Nanobody changes at a surface of Acuticoccus YbeY

The nanobody covered a patch of the endoribonuclease YbeY from Acuticoccus where several strands lie beside a helix and an adjoining loop. The patch mixes aromatic and aliphatic side chains with arginines and acidic residues.

Target sequence: MLDEDVTAGPASFQASVRTDDTRWSSMDPVAITDMVLTAIAASGSAPSYNASCDVLFSDDAALQDLNTRFREKNAPTNVLAFPSGEAVTIGEPCFLGGIAISFDRCDAESKERGISMTDHTTHLTVHGVLHLLGFDHMTDEEREEMERVEVSLLAGLGIADPYEGS

Starting nanobody: QVQLVESGGGLVQPGGSLRLSCVASGFSISDFVMNWFRQAPGKEREFVAGVNGILGFTYYADSVKGRFTVSRDDAKNTVYLQMNSLKPEDTGVYYCKRGAIQGIPPLWGQGTQVTVSS

Backbone model:
């Protein structure tokens, strides 16, 4: 069960969801992913083509391994995104790449900020998926645009602005 | 040299099995999404199955779910496609594809012929 992929999201924007740490069982990662992709598909940030991605709900051990292999940083992190860069092919879903999310970082950060684990995880899922869609935060202008889109999506999901009062 | 070499195709009766291999050179399959596509005469190439080498996910077209299995051997830098319960509509040239990533363009193999016929 923990190693089986489950599909989430609307027909136009689907993810394969995997959970490889049993601590995620206290939440519903598939439902979180479905909610995020549905919100993005309904927004002005929706891709104009059918799209797919992978979402891995995991832990610090996995994220540290990925961070070491692909970012040359021997440390865990809360979310990593791996955009595919695939060109759009008419008539087929475009694979956008995948994201991985750490339970340990989500848990620690939600407690530190005094916000629910579910809300924080939802925010990080939005953040990771936006990276797959080509958003970035390398400049102040890029960061402000990405944060504006995140806040708008999260508000539609009933989640408070995560950047307010930072 | 960067390349993909498919093998294992052939002629098989309906209900039979084949195992295709795709040997990659010049890059690690664990850094890419690796896909199988197929093309029947007069038709466009269609996705069959794939594996995300980074995150470990596998994917299947609806037409092959439950019959085909994609797998990999990172030590041999090889992707496999196990095809069971083969049908005449599975006939075609099967191509291995390295998906694009991080500004690296996709790469296609030359293909291996699979023919399912009585």
């Amino acid at each position: 069960m923990l190693d089986e992929d489950v599909t989430a999201g609307p027909a136009s924007f689907q993810a394969s969801v995997r959970t490889d740490d049993t601590r995620w069982s206290s939440m519903d990662p598939v439902a979180i992913t479905d909610m995020v992709l549905t919100a993005i598909a309904a927004s002005g940030s929706a891709p104009s083509y059918n799209a797919s991605c992978d979402v891995l709900f995991s832990d610090d051990a996995a994220l540290q391994d990925l961070n070491t292999r692909f970012r040359e940083k021997n440390a865990p992190t809360n979310v990593l995104a791996f955009p595919s860069g695939e060109a759009v092919t008419i008539g087929e879903p475009c694979f956008l790449g995948g994201i991985a999310i750490s339970f340990d970082r989500c848990d620690a950060e939600s407690k530190e900020r005094g916000i629910s684990m579910t809300d924080h995880t939802t925010h990080l899922t939005v953040h990771g998926v936006l990276h797959l869609l080509g958003f970035d935060h390398m400049t102040d202008e890029e960061r402000e645009e990405m944060e504006r889109v995140e806040v708008s999506l999260l508000a539609g999901l009933g989640i408070a602005d995560p950047y307010e009062g930072s | 040299q960067v390349q993909l070499v498919e093998s294992g195709g052939g002629l098989v009766q309906p209900g039979g099995s084949l195992r295709l291999s795709c040997v990659a050179s010049g890059f690690s399959i664990s850094d890419f999404v690796m896909n199988w596509f197929r093309q029947a005469p007069g038709k466009e190439r269609e996705f069959v199955a794939g594996v995300n080498g980074i995150l470990g996910f596998t994917y299947y077209a609806d037409s092959v779910k439950g019959r085909f299995t994609v797998s990999r051997d990172d030590a041999k830098n090889t992707v496999y496609l196990q095809m069971n319960s083969l049908k005449p509509e599975d006939t075609g040239v099967y191509y291995c594809k390295r998906g694009a990533i991080q500004g690296i363009p996709p790469l296609w193999g030359q293909g291996t012929q699979v023919t399912v016929s009585s």

All structures and binding changes described here were predicted by computation, and none was measured. Residues are numbered sequentially along each chain, not by an antibody scheme. Each mutant was made from, and compared with, the current lead, which at first was the starting nanobody.

1. I101Y changed a CDR3 residue whose backbone hydrogen-bonded to the backbone of target S84. Computed binding went down. The tyrosine lay against target F70 and F82, but the hydrogen bond was gone, and the new packing apparently did not repay its loss.

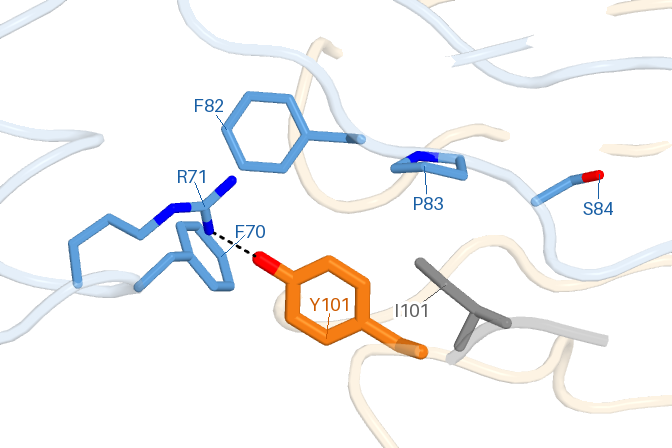
I101Y near target F70, F82 and S84, with the old side chain gray, the new one orange and target residues blue. Here and below, any dashes link polar atoms that lie close in one sampled model; the text counts only contacts that most of the models share.

2. Y59K replaced a CDR2 tyrosine that rested on target D54 and hydrogen-bonded to it. Predicted binding was improved, and this mutant became the current lead. The lysine formed a salt bridge with D54, probably a better match for the carboxylate than a neutral hydroxyl. Binder L55 also exchanged target L66 for I99 as a neighbor.

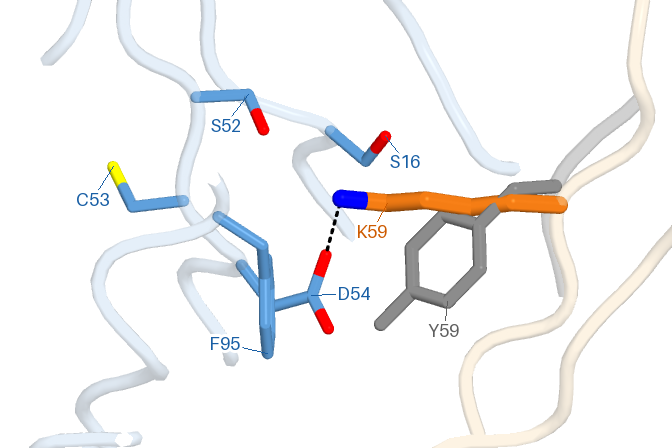
Y59K with target S16, D54 and F95.

3. F57Y added a hydroxyl to a CDR2 ring that lay across target D5 and the strand segments S16 to R18 and D54 to L56. The calculation strongly disfavored it. No reliable pose emerged, but the site may have lacked room or a partner for the hydroxyl.

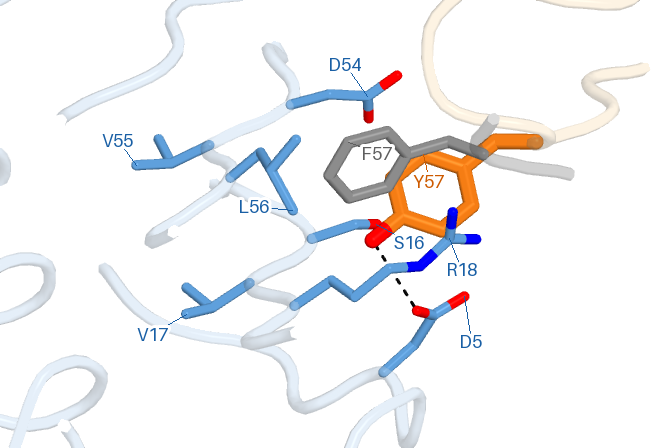
F57Y among target D5, S16 to R18 and D54 to L56.

4. S30Y and K97H came together. In CDR1, S30 had a backbone hydrogen bond to target R69, while K97 in CDR3 formed a salt bridge with target E86. Predicted binding was reduced. Y30 kept the backbone bond and added packing and hydrogen bonding to R69, whereas H97 hardly reached E86. Losing the charge pair probably outweighed those gains, though the changes were not separated.

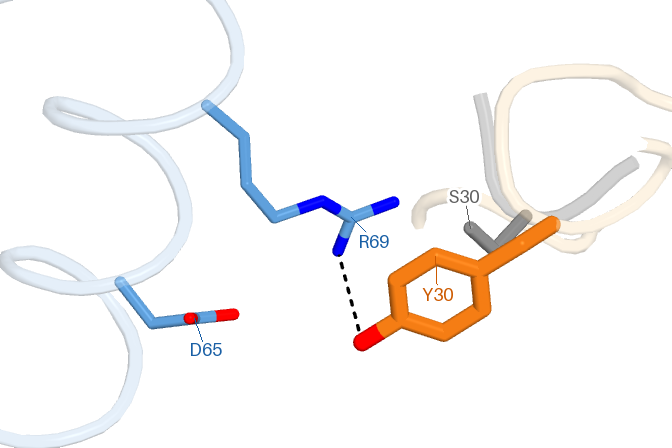
S30Y beside target D65 and R69.

5. L55G removed a CDR2 side chain that sat against target F82, G98 and I99. Computed binding fell sharply. The nanobody could not be placed with confidence, suggesting that it depended on filling this hydrophobic spot.

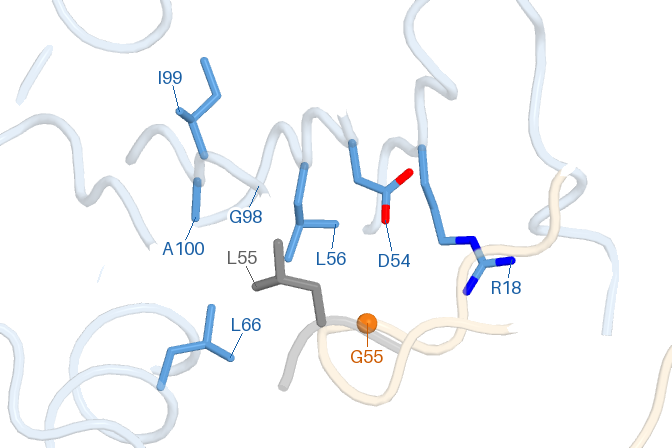
L55G with target L56, L66, G98 and I99.

6. F57W put a larger ring where phenylalanine covered the target strands around R18 and D54. This was predicted to destabilize the complex greatly. There was no dependable pose to inspect. Taken with the tyrosine result, it suggested a site closely fitted to phenylalanine.

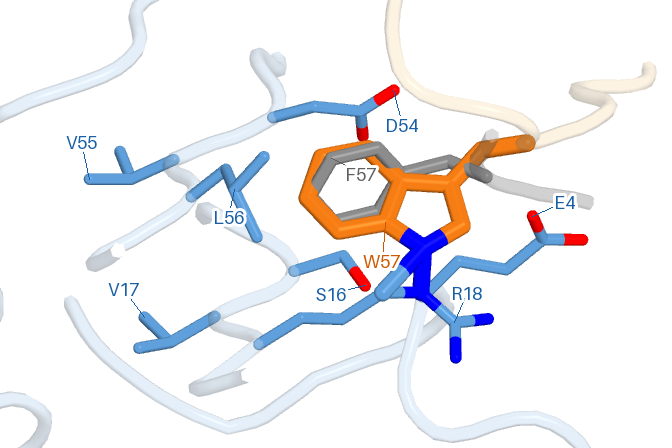
F57W with target S16 to R18 and D54 to L56.

7. L55N exchanged the leucine on target F82, G98 and I99 for a polar residue of similar size. Predicted binding was greatly reduced, and the pose was again uncertain. Since neither glycine nor asparagine could substitute, the site probably needed both bulk and nonpolar character.

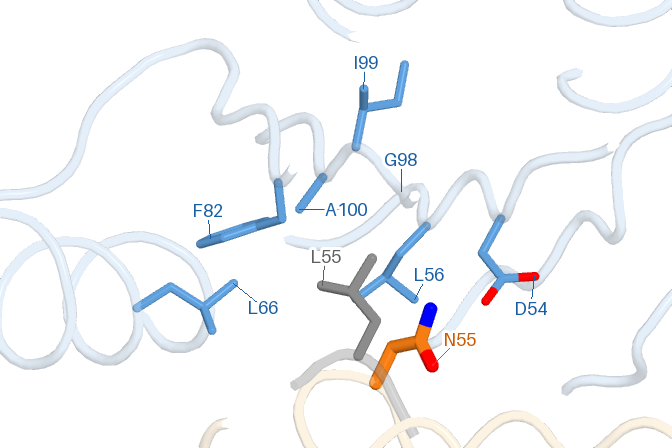
L55N, laid onto the earlier design's pose, near target L66, F82, G98 and I99.

8. G53D, G56T and A100K were combined. G53 only grazed target R69, G56 made a backbone hydrogen bond to target R18, and A100 touched target G85 and made a backbone hydrogen bond to E86. Computed binding was essentially unchanged, so the changes were not kept. D53 found no steady partner, and T56 preserved the bond to R18. K100 lay against E86, with backbone bonds to it and to target S84, while binder I101 traded its own S84 bond for packing. Gains and losses may have cancelled.

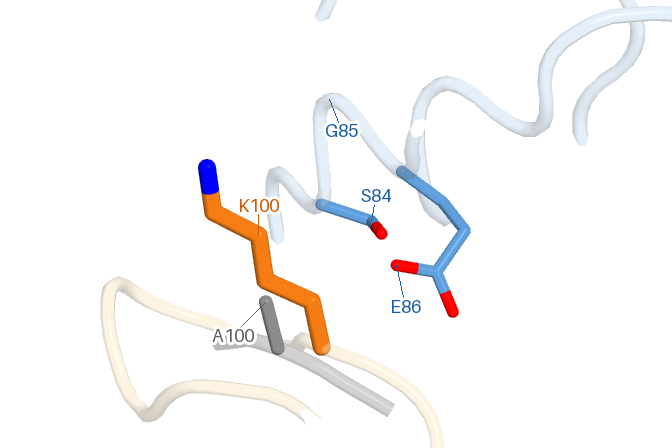
A100K beside target S84, G85 and E86.

9. G56D, K59H and A100S altered the glycine bonded to target R18, the lysine paired with target D54 and the alanine on target G85 and E86. The calculation disfavored the set. D56 retained the backbone bond, and binder L55 gained one to R18. H59 hydrogen-bonded to D54 and touched target F95, but S100 only skimmed the target loop. The lost salt bridge and the lost bond to E86 were both plausible causes.

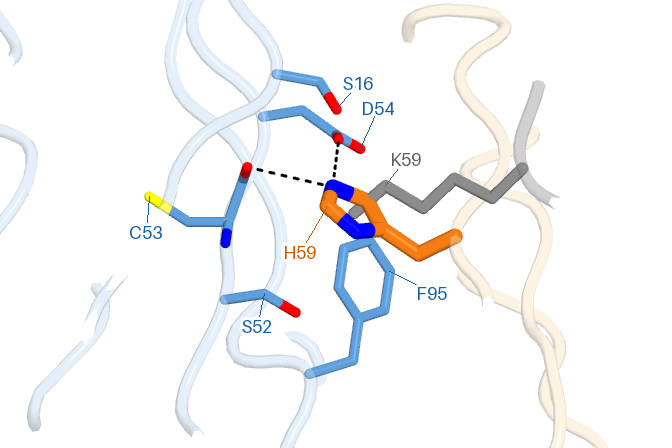
K59H with target S16, D54 and F95.

10. N52H, G56Y and K59L all fell in CDR2, where N52 hydrogen-bonded to target D54, G56 bonded to target R18 and K59 paired with D54. Computed binding dropped steeply. H52 still bonded to D54 and reached target F95, but Y56 and L59 made only marginal contact. The pose shifted, and although binder L55 gained contacts, S30 and D31 lost their hold on target R69 and F70. The combination seems to have unseated CDR1 as well as removing the D54 salt bridge.

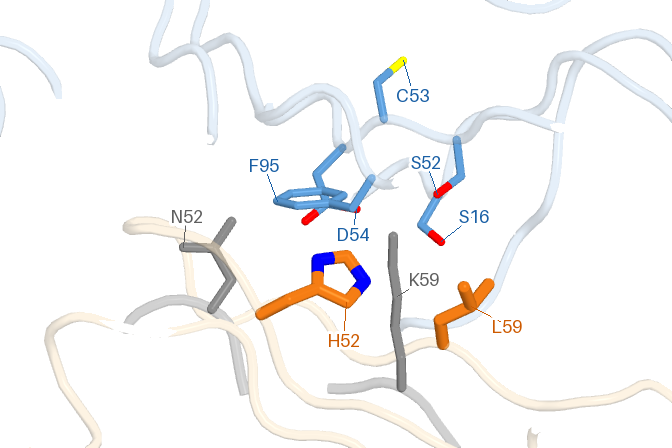
K59L and N52H near target S16, S52, D54 and F95.

11. D31Y, V33T and A100E spanned CDR1 and CDR3. D31 had a salt bridge to target R69 and touched F70, V33 rested on target F95, and A100 contacted target G85 and E86. The set was predicted to stabilize the complex, and all three changes entered the current lead. Y31 kept the F70 contact without the salt bridge, T33 hydrogen-bonded to E86, and the E100 backbone bonded to that of target A87. Binder N52 and L55 gained packing on target F95 and L66, respectively, while the backbone bonds from S30 and G56 and the contact of F57 with target V17 were lost. Better hydrogen bonding to the target loop may explain the gain, but no single change could be credited.

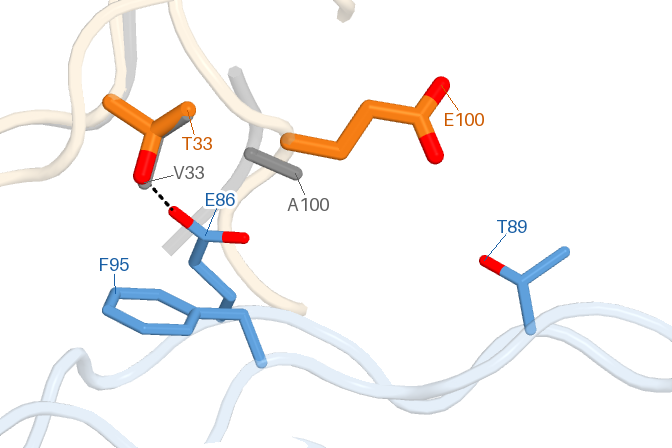
A100E and V33T near target E86, T89 and F95, with the old binder laid onto the new pose.

12. Y31L, T33Y and I101Y replaced the ring on target F70, the threonine bonded to target E86 and an isoleucine that now only brushed target G85 to A87. Predicted binding was much reduced. L31 still met F70, Y33 lay on target F95, Y101 touched target S84, and binder Q102 bonded to the backbone of target P83. However, the bonds from positions 33 and 100 to E86 and A87 disappeared, as did N52's packing on F95. The larger rings may have disturbed the fit along the loop.

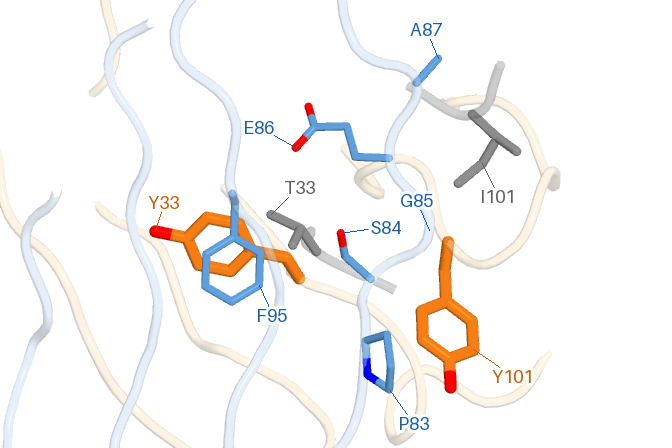
T33Y and I101Y with target P83 to A87 and F95.

13. I54L and I101L swapped two isoleucines for their isomer. I54 nestled against target F70 and F82, while I101 had little contact with the target loop. The pair was strongly disfavored by the calculation, and no trustworthy pose resulted. Altered branching at the well-packed position 54 seemed the likelier cause, although I54L was not tried alone.

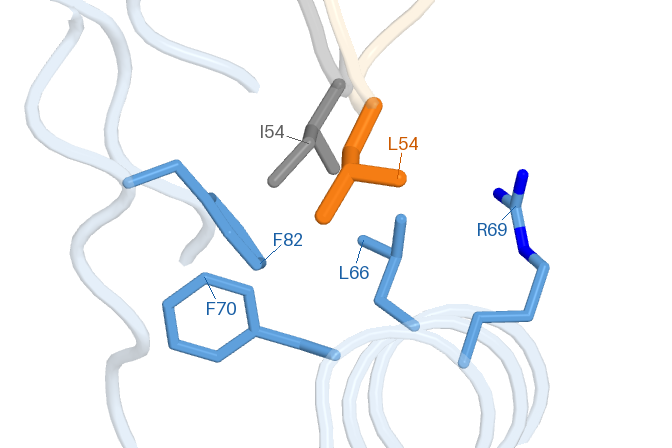
I54L among target L66, R69, F70 and F82.

14. I29V and G99N changed a CDR1 residue with no steady target contact and a CDR3 glycine that scarcely reached target E86. Computed binding went up, and both were carried into the current lead. V29 stayed out of contact, while N99 lay against E86 and hydrogen-bonded to it. Binder E100 gained packing on target A87, and Q102 made a main-chain bond with target G85. The asparagine probably helped secure the loop, though V29 could have contributed indirectly.

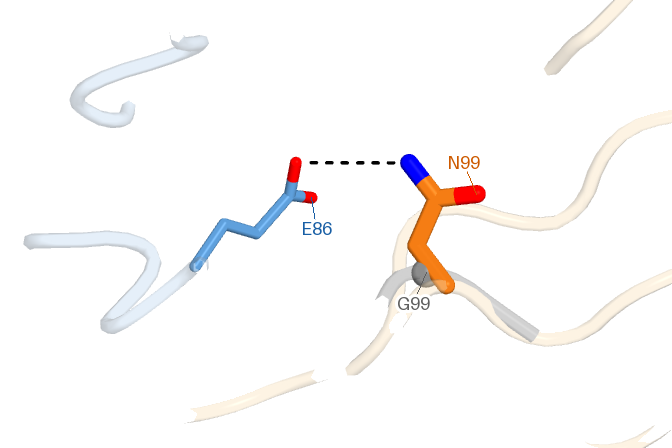
G99N beside target E86.

15. G56N added a side chain to a CDR2 glycine that by now only grazed target R18. It was predicted to destabilize the complex severely. N56 made equally little contact, but the nanobody adopted a different pose. The local contacts did not explain this, and threonine had been tolerated here within an earlier combination.

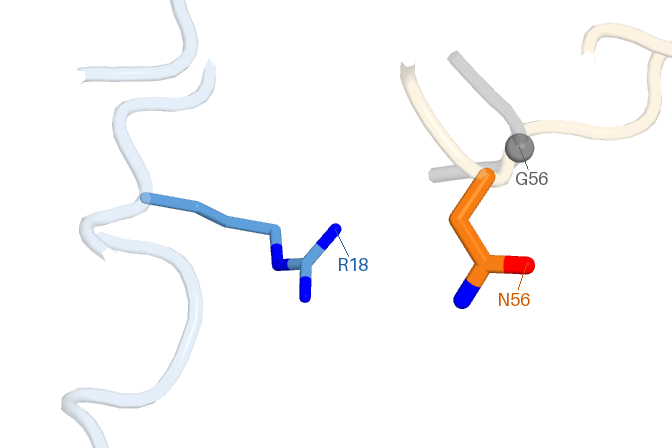
G56N beside target R18.

16. T33V and N52D altered the threonine bonded to target E86 and the asparagine that bonded to target D54 and touched F95. Computed binding went far down. V33 rested on F95 with no bond to E86, D52 placed a negative charge close to D54, and binder E100 lost its packing on target A87. Repulsion and lost hydrogen bonds probably both contributed.

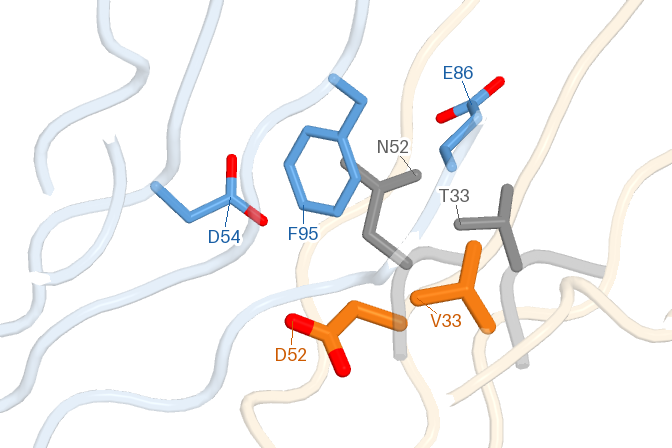
N52D and T33V with target D54, E86 and F95.

The best design overall was mutant 14, which carried I29V, D31Y, V33T, Y59K, G99N and A100E. Its predicted binding was far better than that of the starting nanobody, and its interface was modelled with confidence.

Final nanobody: QVQLVESGGGLVQPGGSLRLSCVASGFSVSYFTMNWFRQAPGKEREFVAGVNGILGFTKYADSVKGRFTVSRDDAKNTVYLQMNSLKPEDTGVYYCKRNEIQGIPPLWGQGTQVTVSS

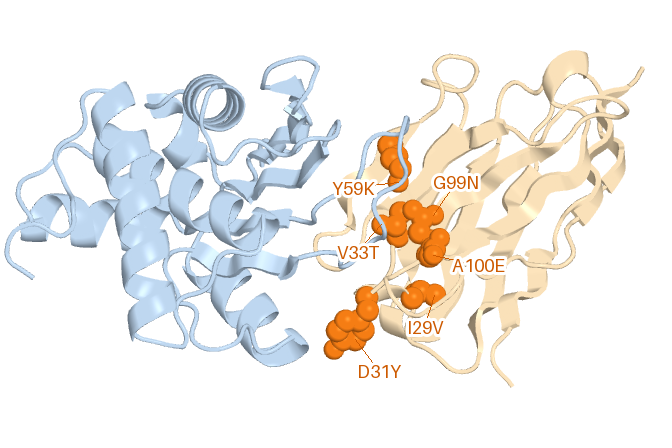
The final complex, with the target pale blue, the binder pale orange and side chains that differ from the start as orange spheres.

For this target, the predictions favored a closely fitted hydrophobic center in CDR2: I54 against target F70 and F82, L55 among target L56, L66, F82, G98 and I99, and F57 across the strands. Around the center, they favored hydrogen-bond donors facing the acids, with N52 at target D54 and T33 and N99 at target E86. Lysine was preferred to tyrosine at binder position 59, although its salt bridge was not among the final contacts. At the edges, binder residues 100 to 102 followed the target loop from G85 to A87, S30 and Y31 covered target F70, and framework D74 paired with target R69.

The predictions argued against enlarging F57, removing the L55 side chain or making it polar, and placing asparagine at 56 or tyrosine at 101. Less certainly, because the evidence came from combined changes, they disfavored leucine at 54, replacing the lysines at 59 and 97, and setting an acid at 52 against the target's D54.